# Interface changes in an 85-residue minibinder against a bacterial Peptidase A2 domain protein

## The target and its site

The target was a Peptidase A2 domain-containing protein from bacteria; the sequence studied may be a single domain of it. The A2 family includes the retroviral-type aspartic proteases.

Target sequence: MRFPYREFSRGQFAPIVNLEVWGGGRWIEVEAYIDSGATYSIFHADTAGILGIAYANGKKIMIRVGDGNLISVYLNKLPVKFAEHRFNAAVGFSKDLGVGFNLLGRVDFFDRFRICFNDKEKFLETTYL

The binder was a minibinder, changed by one or two residues at a time. Each mutant was compared with the parent sequence, meaning the best design reached by that point.

Starting binder sequence: GDILEVKLPSGSVVKVKIKNAVKPGQQVFVALEDGSILQLVKDEDDPDLWTVGHITDFDDIDSEKDFNAQTVKPVSDDGDNVIEV

Backbone model:
Amino acid sequence: MRFPYREFSRGQFAPIVNLEVWGGGRWIEVEAYIDSGATYSIFHADTAGILGIAYANGKKIMIRVGDGNLISVYLNKLPVKFAEHRFNAAVGFSKDLGVGFNLLGRVDFFDRFRICFNDKEKFLETTYL
Amino acid sequence: GDILEVKLPSGSVVKVKIKNAVKPGQQVFVALEDGSILQLVKDEDDPDLWTVGHITDFDDIDSEKDFNAQTVKPVSDDGDNVIEV
């Protein structure tokens, strides 16, 4: 499947794409940055509120972020729909995520899909493995 | 923390301990060893009532038929075979 990058400022594009999370008897659309440098997907705690998830009941782990700081992340296994496929995925929630977007990491995503980034043409392509 | 006793279609019983507060209408997901998920939803009106869905087929999750919902109330902690969330 092909996903265009998002233009987040004039002429600047990022691999931010949509996926859906099952919440409250419906699929809810969320956006995430496709981040091959992240082991786990990490969403903002505010996103859990939109999804209706009591995320703090998940497994608490500590994750080192790009500035070297450790943040608390609560791992939750969630039904997701990504690239026209539905599966159970580990998604962490944190109040301490220091970027303005959700992150989609390697566990349960890069091990299910080959993801090819085309920065010249500003899209990514997924192939289910 | 509430303990929820959930009877699976296999006849097996799973006990889930809810360690942290859950607001009315909020949900918790519990991954089971067989790759399925329990969806635990706290009732909007009754603080002792939970609706439990068992998600086994992710390809069909778009319909209300995808849930084998049951309604449960918390049980006493006996300390055995409890999955903490």

Both the structures and the binding outcomes described here came from computation; none was measured in a laboratory.

The target site combined a nonpolar patch with polar edges. Trp22, Trp27, Leu78, Pro79 and Phe87 supplied much of the nonpolar surface, and Lys77 and Arg86 brought positive charge. A loop through Gly52, Ile53 and Ala54 led into a short helical stretch at Ala56 and Asn57. In the starting model, binder strand 3 ran along this loop, with the backbone of Gln27 paired to target Gly52 and Ala54. Binder Phe29 sat on the nonpolar patch, and binder loops covered the two ends of the site.

## Binder loops near Arg86 and Asn57

The first mutant had glutamate in place of Asp62, a binder loop residue. With the parent sequence as the baseline, this swap was predicted to keep affinity for the target about level. Asp62 had formed a salt bridge with target Arg86, and Glu62 formed it too. The likely reason is that both side chains carry the same negative charge. The backbone of binder Ile61 also gained a hydrogen bond to target Trp27, with no clear predicted benefit. Asp62 was retained.

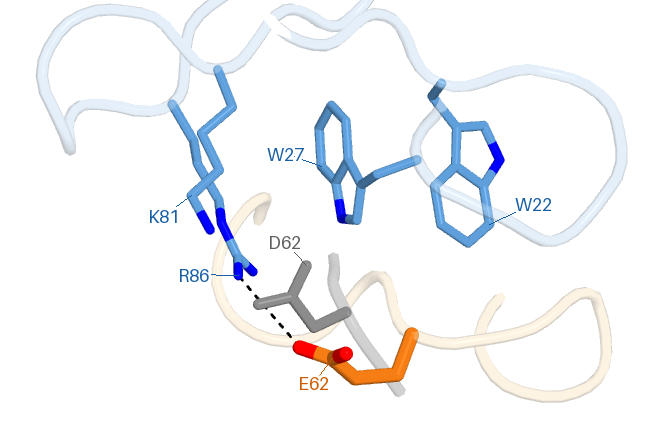
Glutamate in place of binder Asp62, with the old side chain in gray, the new one in orange and target residues including Trp27 and Arg86 in blue. Each close-up shows one of several predicted models, with close polar atoms joined by dashes; the description keeps to bonds found in a majority of the models.

The next mutant carried glutamine in place of Lys19, in the loop facing the target's helical stretch. This variant of the binder was predicted to keep its affinity, at about the parent's level. The backbone of Lys19 had hydrogen-bonded to target Asn57, whereas Gln19 made only slight contact there. The modelled loss of that bond therefore had little visible cost, perhaps because neighboring Asn20 still held the same part of the target. Lys19 stayed in the parent sequence.

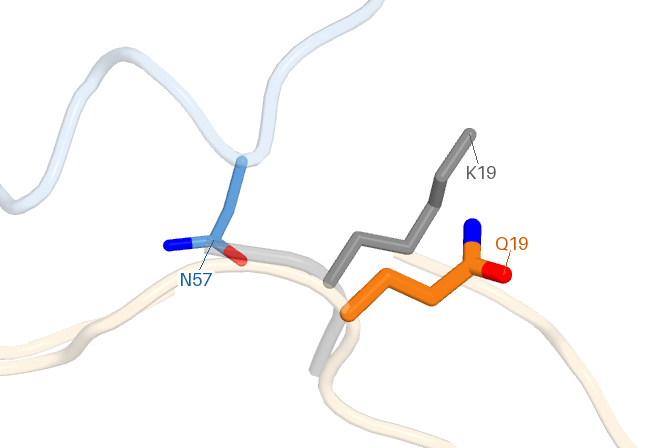
Glutamine in place of binder Lys19, shown beside target Asn57.

## Binder positions 31 and 58

Two swaps were then made together: histidine in place of Ala31 on strand 3, and tryptophan in place of Phe58 in a loop. If this pair was engineered into the binder, the target was predicted to find it a looser partner. Ala31 had rested against target Lys77, and His31 still did. Phe58 had covered target Pro79, Arg86, Phe87 and Asn88, and Trp58 touched all four. The backbone of binder Gly35 even gained a hydrogen bond to Asn88. The contacts do not explain the decline, and the pair cannot show which swap caused it. Neither was carried forward.

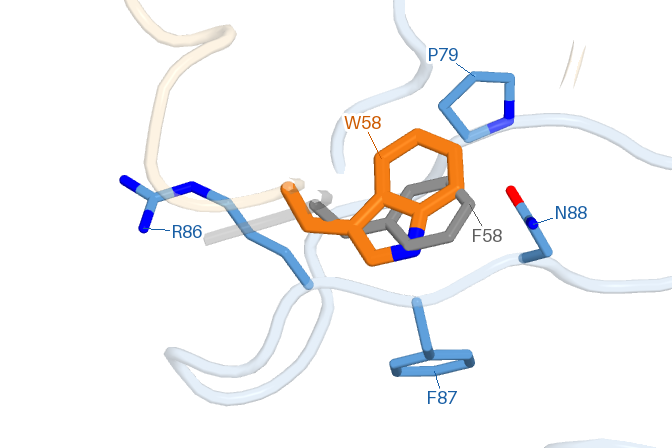
Tryptophan in place of binder Phe58, shown with target Pro79, Arg86, Phe87 and Asn88.

## Around target Asn57 and Ala54

Another double mutant had histidine in place of Lys19 and leucine in place of Val85, a strand 6 residue. With the parent sequence as the baseline, the combination was expected to hold affinity for the target roughly constant. Position 19 kept its backbone hydrogen bond to target Asn57, and position 85 still packed against the same residue. The match in contacts fits the flat result, since leucine is nonpolar like valine and the bond at position 19 does not come from the side chain. The parent sequence kept Lys19 and Val85.

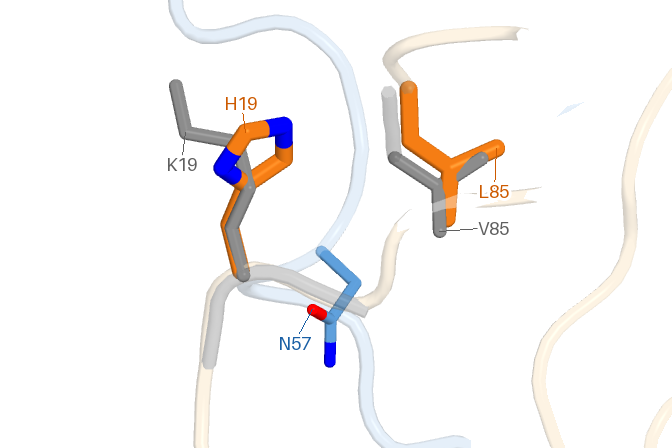
Histidine in place of binder Lys19 and leucine in place of binder Val85, both near target Asn57.

The following mutant placed threonine in place of Val22, a loop residue. This variant was predicted to lose affinity. Val22 had packed against target Ala54, and Thr22 remained in contact with it. Threonine is close to valine in size but carries a polar hydroxyl, which may have suited the small nonpolar surface of Ala54 less well. Val22 was kept.

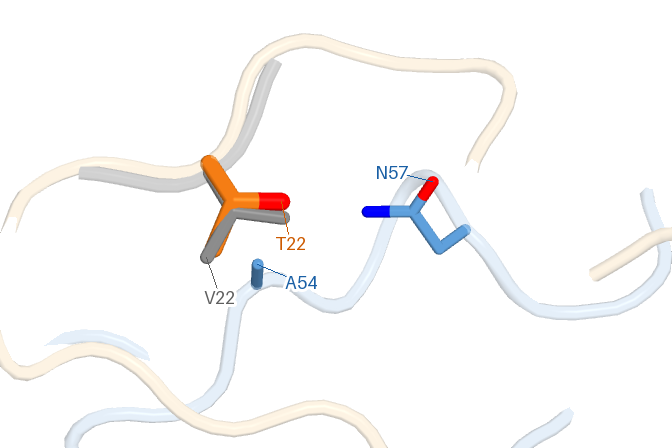
Threonine in place of binder Val22, shown with target Ala54 and Asn57.

## Binder positions 37 and 27

Ile37, on strand 4, was next exchanged for glutamine. If this swap was engineered into the binder, the target was predicted to find it a partner of about the same quality. Ile37 had packed against target Leu78, Pro79 and Asn88. Gln37 kept the Pro79 contact, and its side chain formed hydrogen bonds to Asn88 and to the backbone of Lys77. These polar contacts may have offset the lost nonpolar packing on Leu78. Ile37 remained in place.

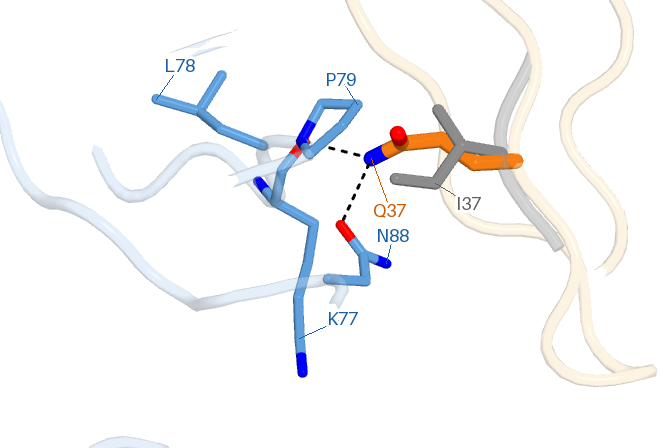
Glutamine in place of binder Ile37, shown with target Lys77, Leu78, Pro79 and Asn88.

A mutant with serine in place of Gln27 changed the part of strand 3 that paired with the target loop. With the parent sequence as the baseline, this swap was predicted to raise affinity for the target by a large margin. The Gln27 side chain had packed against target Gly23 and Ile53 and hydrogen-bonded to the backbone of Leu51. Ser27 gave up all of those contacts but kept the backbone pairing with Gly52 and Ala54. A small side chain may suit this close strand pairing better than a long one. Ser27 was carried forward into a new parent sequence.

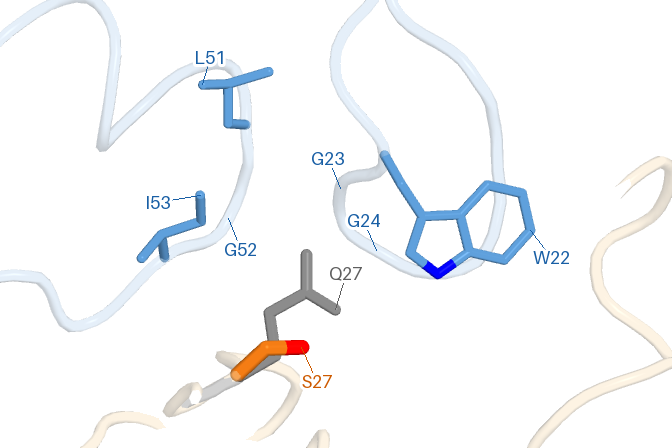
Serine in place of binder Gln27, shown with target residues including Gly23, Leu51, Gly52 and Ile53.

## Phe29 on the nonpolar patch

From this parent, a double mutant had valine in place of Ile18 on strand 2 and tyrosine in place of Phe29 on strand 3. This variant was predicted to lose a great deal of affinity. Phe29 had packed against target Trp22, Ile53, Leu78 and Pro79. In the mutant the binder adopted a different pose: Tyr29 lay against target Lys59 and Ile61, and its backbone paired with target Met62. Ile18 had made only marginal contact with Asn57, and Val18 made no steady contact. Tyrosine's added hydroxyl may have fitted the nonpolar patch poorly, but the two swaps were not separated. Both were dropped.

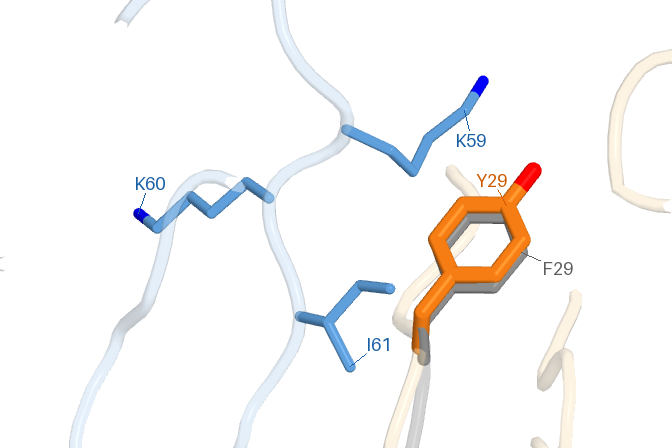
Tyrosine in place of binder Phe29, with the old binder laid onto the new pose near target Lys59, Lys60 and Ile61.

Position 29 was then changed alone, to threonine. If this swap was engineered into the binder, the target was predicted to find it a far looser partner. Thr29 touched Leu78 and hydrogen-bonded through its side chain to the backbone of Lys77, but the contacts with target Trp22, Ile53 and Pro79 were gone. Binder Val85 also lost its packing on Asn57. Threonine is probably too small and too polar to replace the broad nonpolar face of phenylalanine. Phe29 was retained.

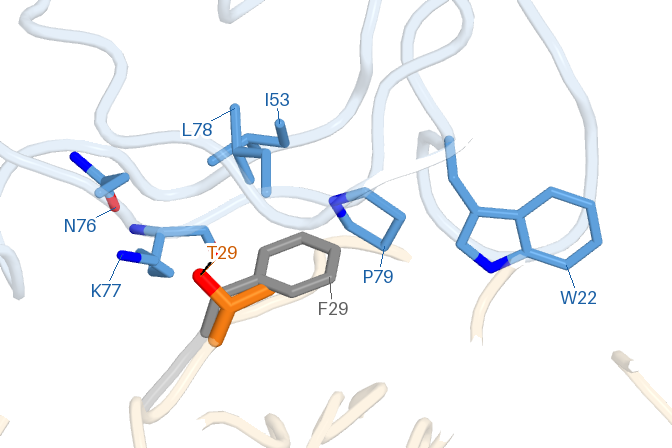
Threonine in place of binder Phe29, shown with target residues including Trp22, Ile53, Leu78 and Pro79.

## Binder positions 22, 31 and 27

The next mutant combined leucine in place of Val22 with lysine in place of Ala31. With the parent sequence as the baseline, the pair was predicted to lower affinity for the target severely. Leu22 still packed against target Ala54, while Lys31 came close to target Lys77. Repulsion between these like charges is a plausible contributor. Ser27 gained a side-chain hydrogen bond to the backbone of Gly52, but Lys19 and Asn20 lost their hydrogen bonds to the target's helical stretch. The cost cannot be divided between the two swaps, and the parent sequence was left unchanged.

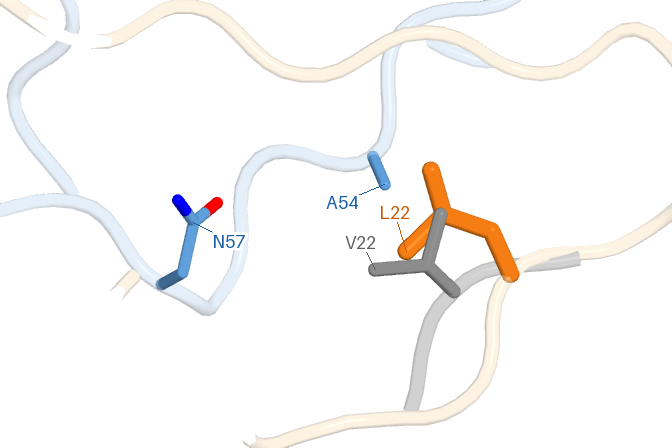
Leucine in place of binder Val22, shown with target Ala54 and Asn57.

Asparagine in place of Ser27 followed. This variant was predicted to lose affinity. Its backbone pairing with Gly52 and Ala54 survived, and its side chain added hydrogen bonds to the backbones of Gly23 and Gly52. Binder Gln39 also gained contact with Gly24, while Gln26 lost its packing on Gly52. More hydrogen bonds thus came with a weaker prediction, which the contacts alone do not explain. Ser27 stayed.

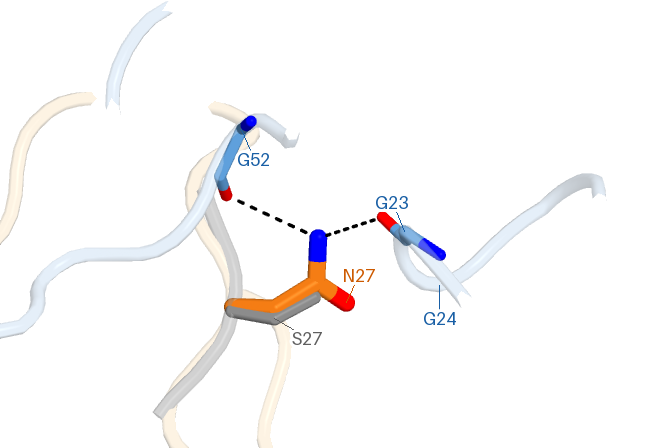
Asparagine in place of binder Ser27, shown with target Gly23, Gly24 and Gly52.

Methionine in place of Ser27 tested a long nonpolar side chain at the same point. If this swap was engineered into the binder, the target was predicted to find it a looser partner. Met27 packed against target Gly23, Gly24, Gly52 and Ile53 and kept the backbone pairing. Elsewhere, Gln26 lost its contact with Gly52 and Val85 its contact with Asn57. Glutamine, asparagine and methionine all compared poorly with serine here, so added bulk may be the shared problem. Ser27 was again kept.

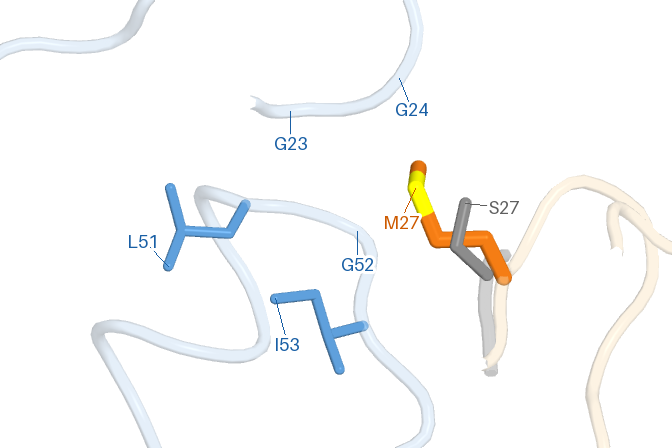
Methionine in place of binder Ser27, shown with target residues including Gly23, Gly24, Gly52 and Ile53.

## The nonpolar patch and its strand 4 edge

A further double mutant had tyrosine in place of Phe29 and alanine in place of Gly35, on strand 4. With the parent sequence as the baseline, these swaps were predicted to lower affinity for the target drastically. Phe29 had covered the nonpolar patch, and Gly35 had lightly touched target Asn88. The model gave no reliable placement of the mutant on the target, so its new contacts cannot be read. The result again paired Tyr29 with a second swap, leaving the cause unresolved. Phe29 and Gly35 were retained.

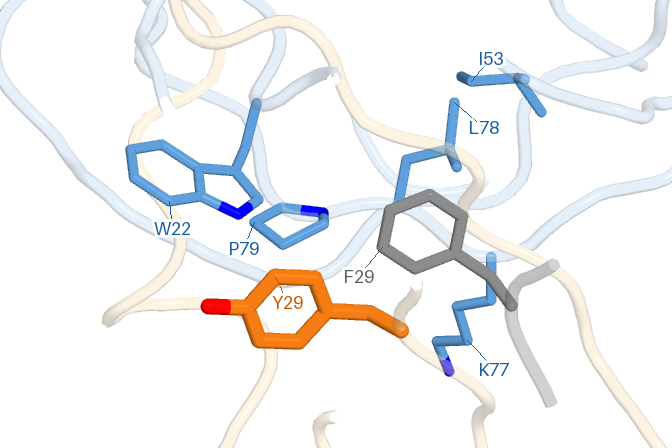
Tyrosine in place of binder Phe29, with the variant laid onto the earlier design's pose near target residues including Trp22, Leu78 and Pro79.

Valine in place of Ile37 was a milder change. This variant was predicted to keep its affinity, near the parent's level. In the current parent, Ile37 packed against target Lys77, Leu78, Pro79 and Asn88; Val37 kept all but Leu78. Both side chains are nonpolar, and the small reduction in size seems to have been tolerated. Ile37 remained.

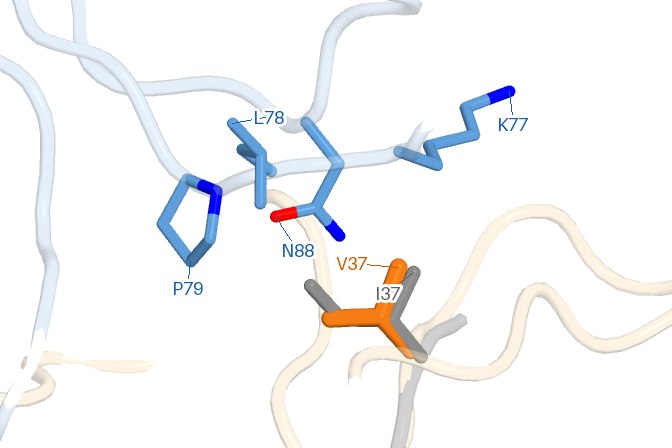
Valine in place of binder Ile37, shown with target Lys77, Leu78, Pro79 and Asn88.

## Strands 3 and 4 with the neighboring loops

Two strand 3 swaps came next: isoleucine in place of Val28 and valine in place of Ala31. If both were engineered into the binder, the target was predicted to find it a much looser partner. Val28 had packed against target Asn57, but Ile28 made no steady contact. Position 31 moved from Lys77 to Pro79, Arg86, Phe87 and Asn88, with a backbone hydrogen bond to Asn88. The added bulk may have disturbed how strand 3 sat on the target, though the pair does not show which residue mattered. Neither swap was carried forward.

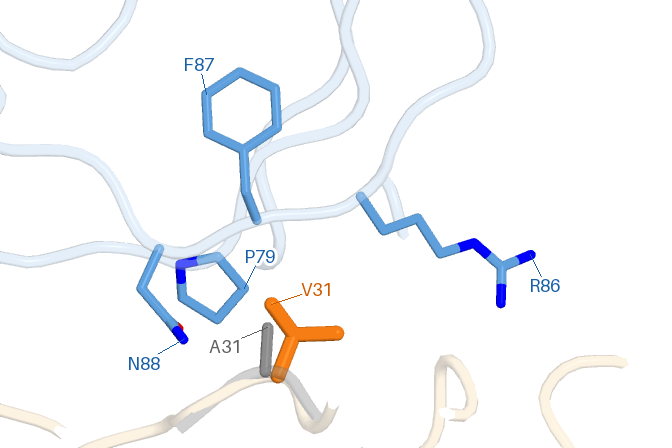
Valine in place of binder Ala31, with the old binder laid onto the new pose near target Pro79, Arg86, Phe87 and Asn88.

Leucine in place of Ile37 was then combined with phenylalanine in place of Ile61, a loop residue. With the parent sequence as the baseline, this pair was predicted to raise affinity for the target. Leu37 kept every contact of Ile37. Phe61 still packed against target Trp22, Trp27 and Pro79, though the backbone hydrogen bond to Trp27 was lost, as was one from Asp59 to Arg86. Gln39 gained packing on Gly24 and a side-chain hydrogen bond to its backbone, and Asp62 now packed against Trp22. An aromatic ring may suit the two tryptophans, but the gain belongs to the pair. Leu37 and Phe61 both entered the new parent sequence.

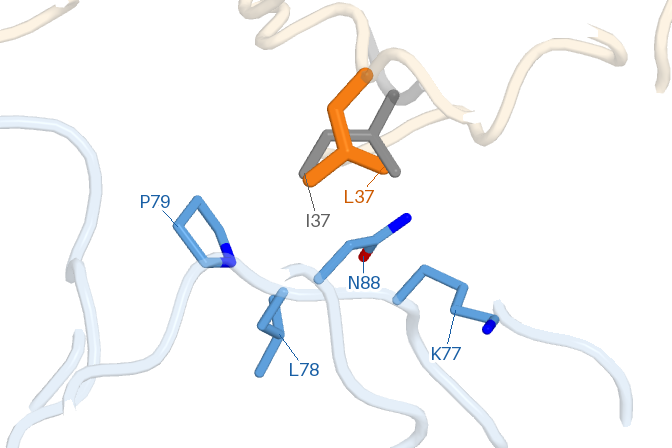
Leucine in place of binder Ile37, shown with target Lys77, Leu78, Pro79 and Asn88.

Arginine in place of Lys19 was tried on this parent. This variant was predicted to keep its affinity, about equal to the parent's. Arg19 made the same backbone hydrogen bond to target Asn57 as Lys19. Both side chains are positively charged, which fits the lack of change. Lys19 was left in place.

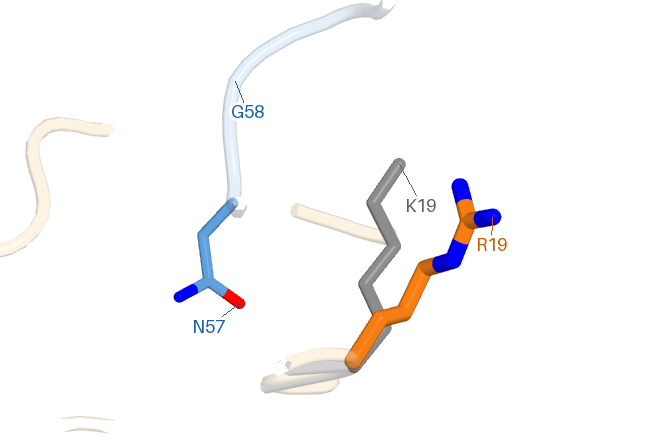
Arginine in place of binder Lys19, shown with target Asn57 and Gly58.

## The best design and what the site favored

The best design carried Ser27, Leu37 and Phe61, and was predicted to bind far more strongly than the starting binder.

Final binder sequence: GDILEVKLPSGSVVKVKIKNAVKPGQSVFVALEDGSLLQLVKDEDDPDLWTVGHITDFDDFDSEKDFNAQTVKPVSDDGDNVIEV

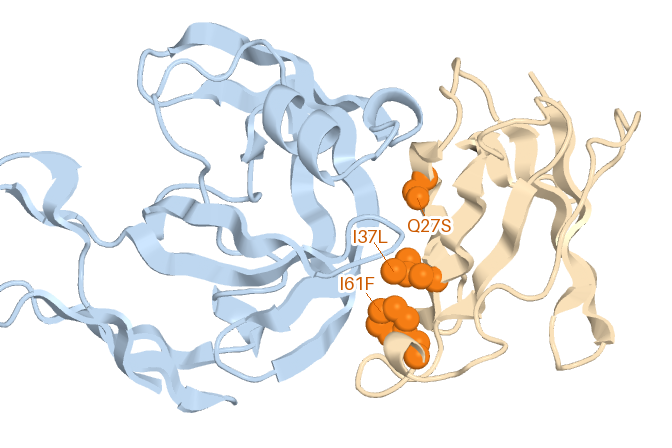
The whole final complex, with the target in pale blue, the binder in pale orange and the side chains that differ from the start as orange spheres.

The predictions favored a binder that laid strand 3 along target Gly52 and Ala54 with a small residue at position 27. Serine outperformed glutamine, asparagine and methionine there, even though the larger side chains made more contacts. Extra contacts at this point were not a reliable guide to better predicted binding.

Position 29 carried the center of the interface and favored phenylalanine against Trp22, Ile53, Leu78 and Pro79. Threonine was strongly disfavored. Tyrosine also did badly, but only in company with other swaps. Position 37 was more forgiving: isoleucine, valine and glutamine were predicted to be about equal, and leucine was part of an improved pair. Phenylalanine at position 61, beside Trp22 and Trp27, belonged to that same pair, so its own value remains open.

At the edges, an acidic residue at position 62 suited Arg86, with aspartate and glutamate about equal. Position 19 accepted several side chains, so it offers little leverage. Valine at position 22 was favored over threonine against Ala54. Alanine at position 31 is the cautious choice: histidine, lysine and valine all appeared in weakened pairs, and lysine also placed like charge near Lys77. Phe58 is likewise worth keeping, since tryptophan was tried only in a weakened pair.

For this target, the predictions favor broad nonpolar side chains over the tryptophan, leucine and proline patch, a small residue where the strands pair, and negative charge facing Arg86. They advise against bulk at position 27, loss of the aromatic ring at position 29, and positive charge beside Lys77.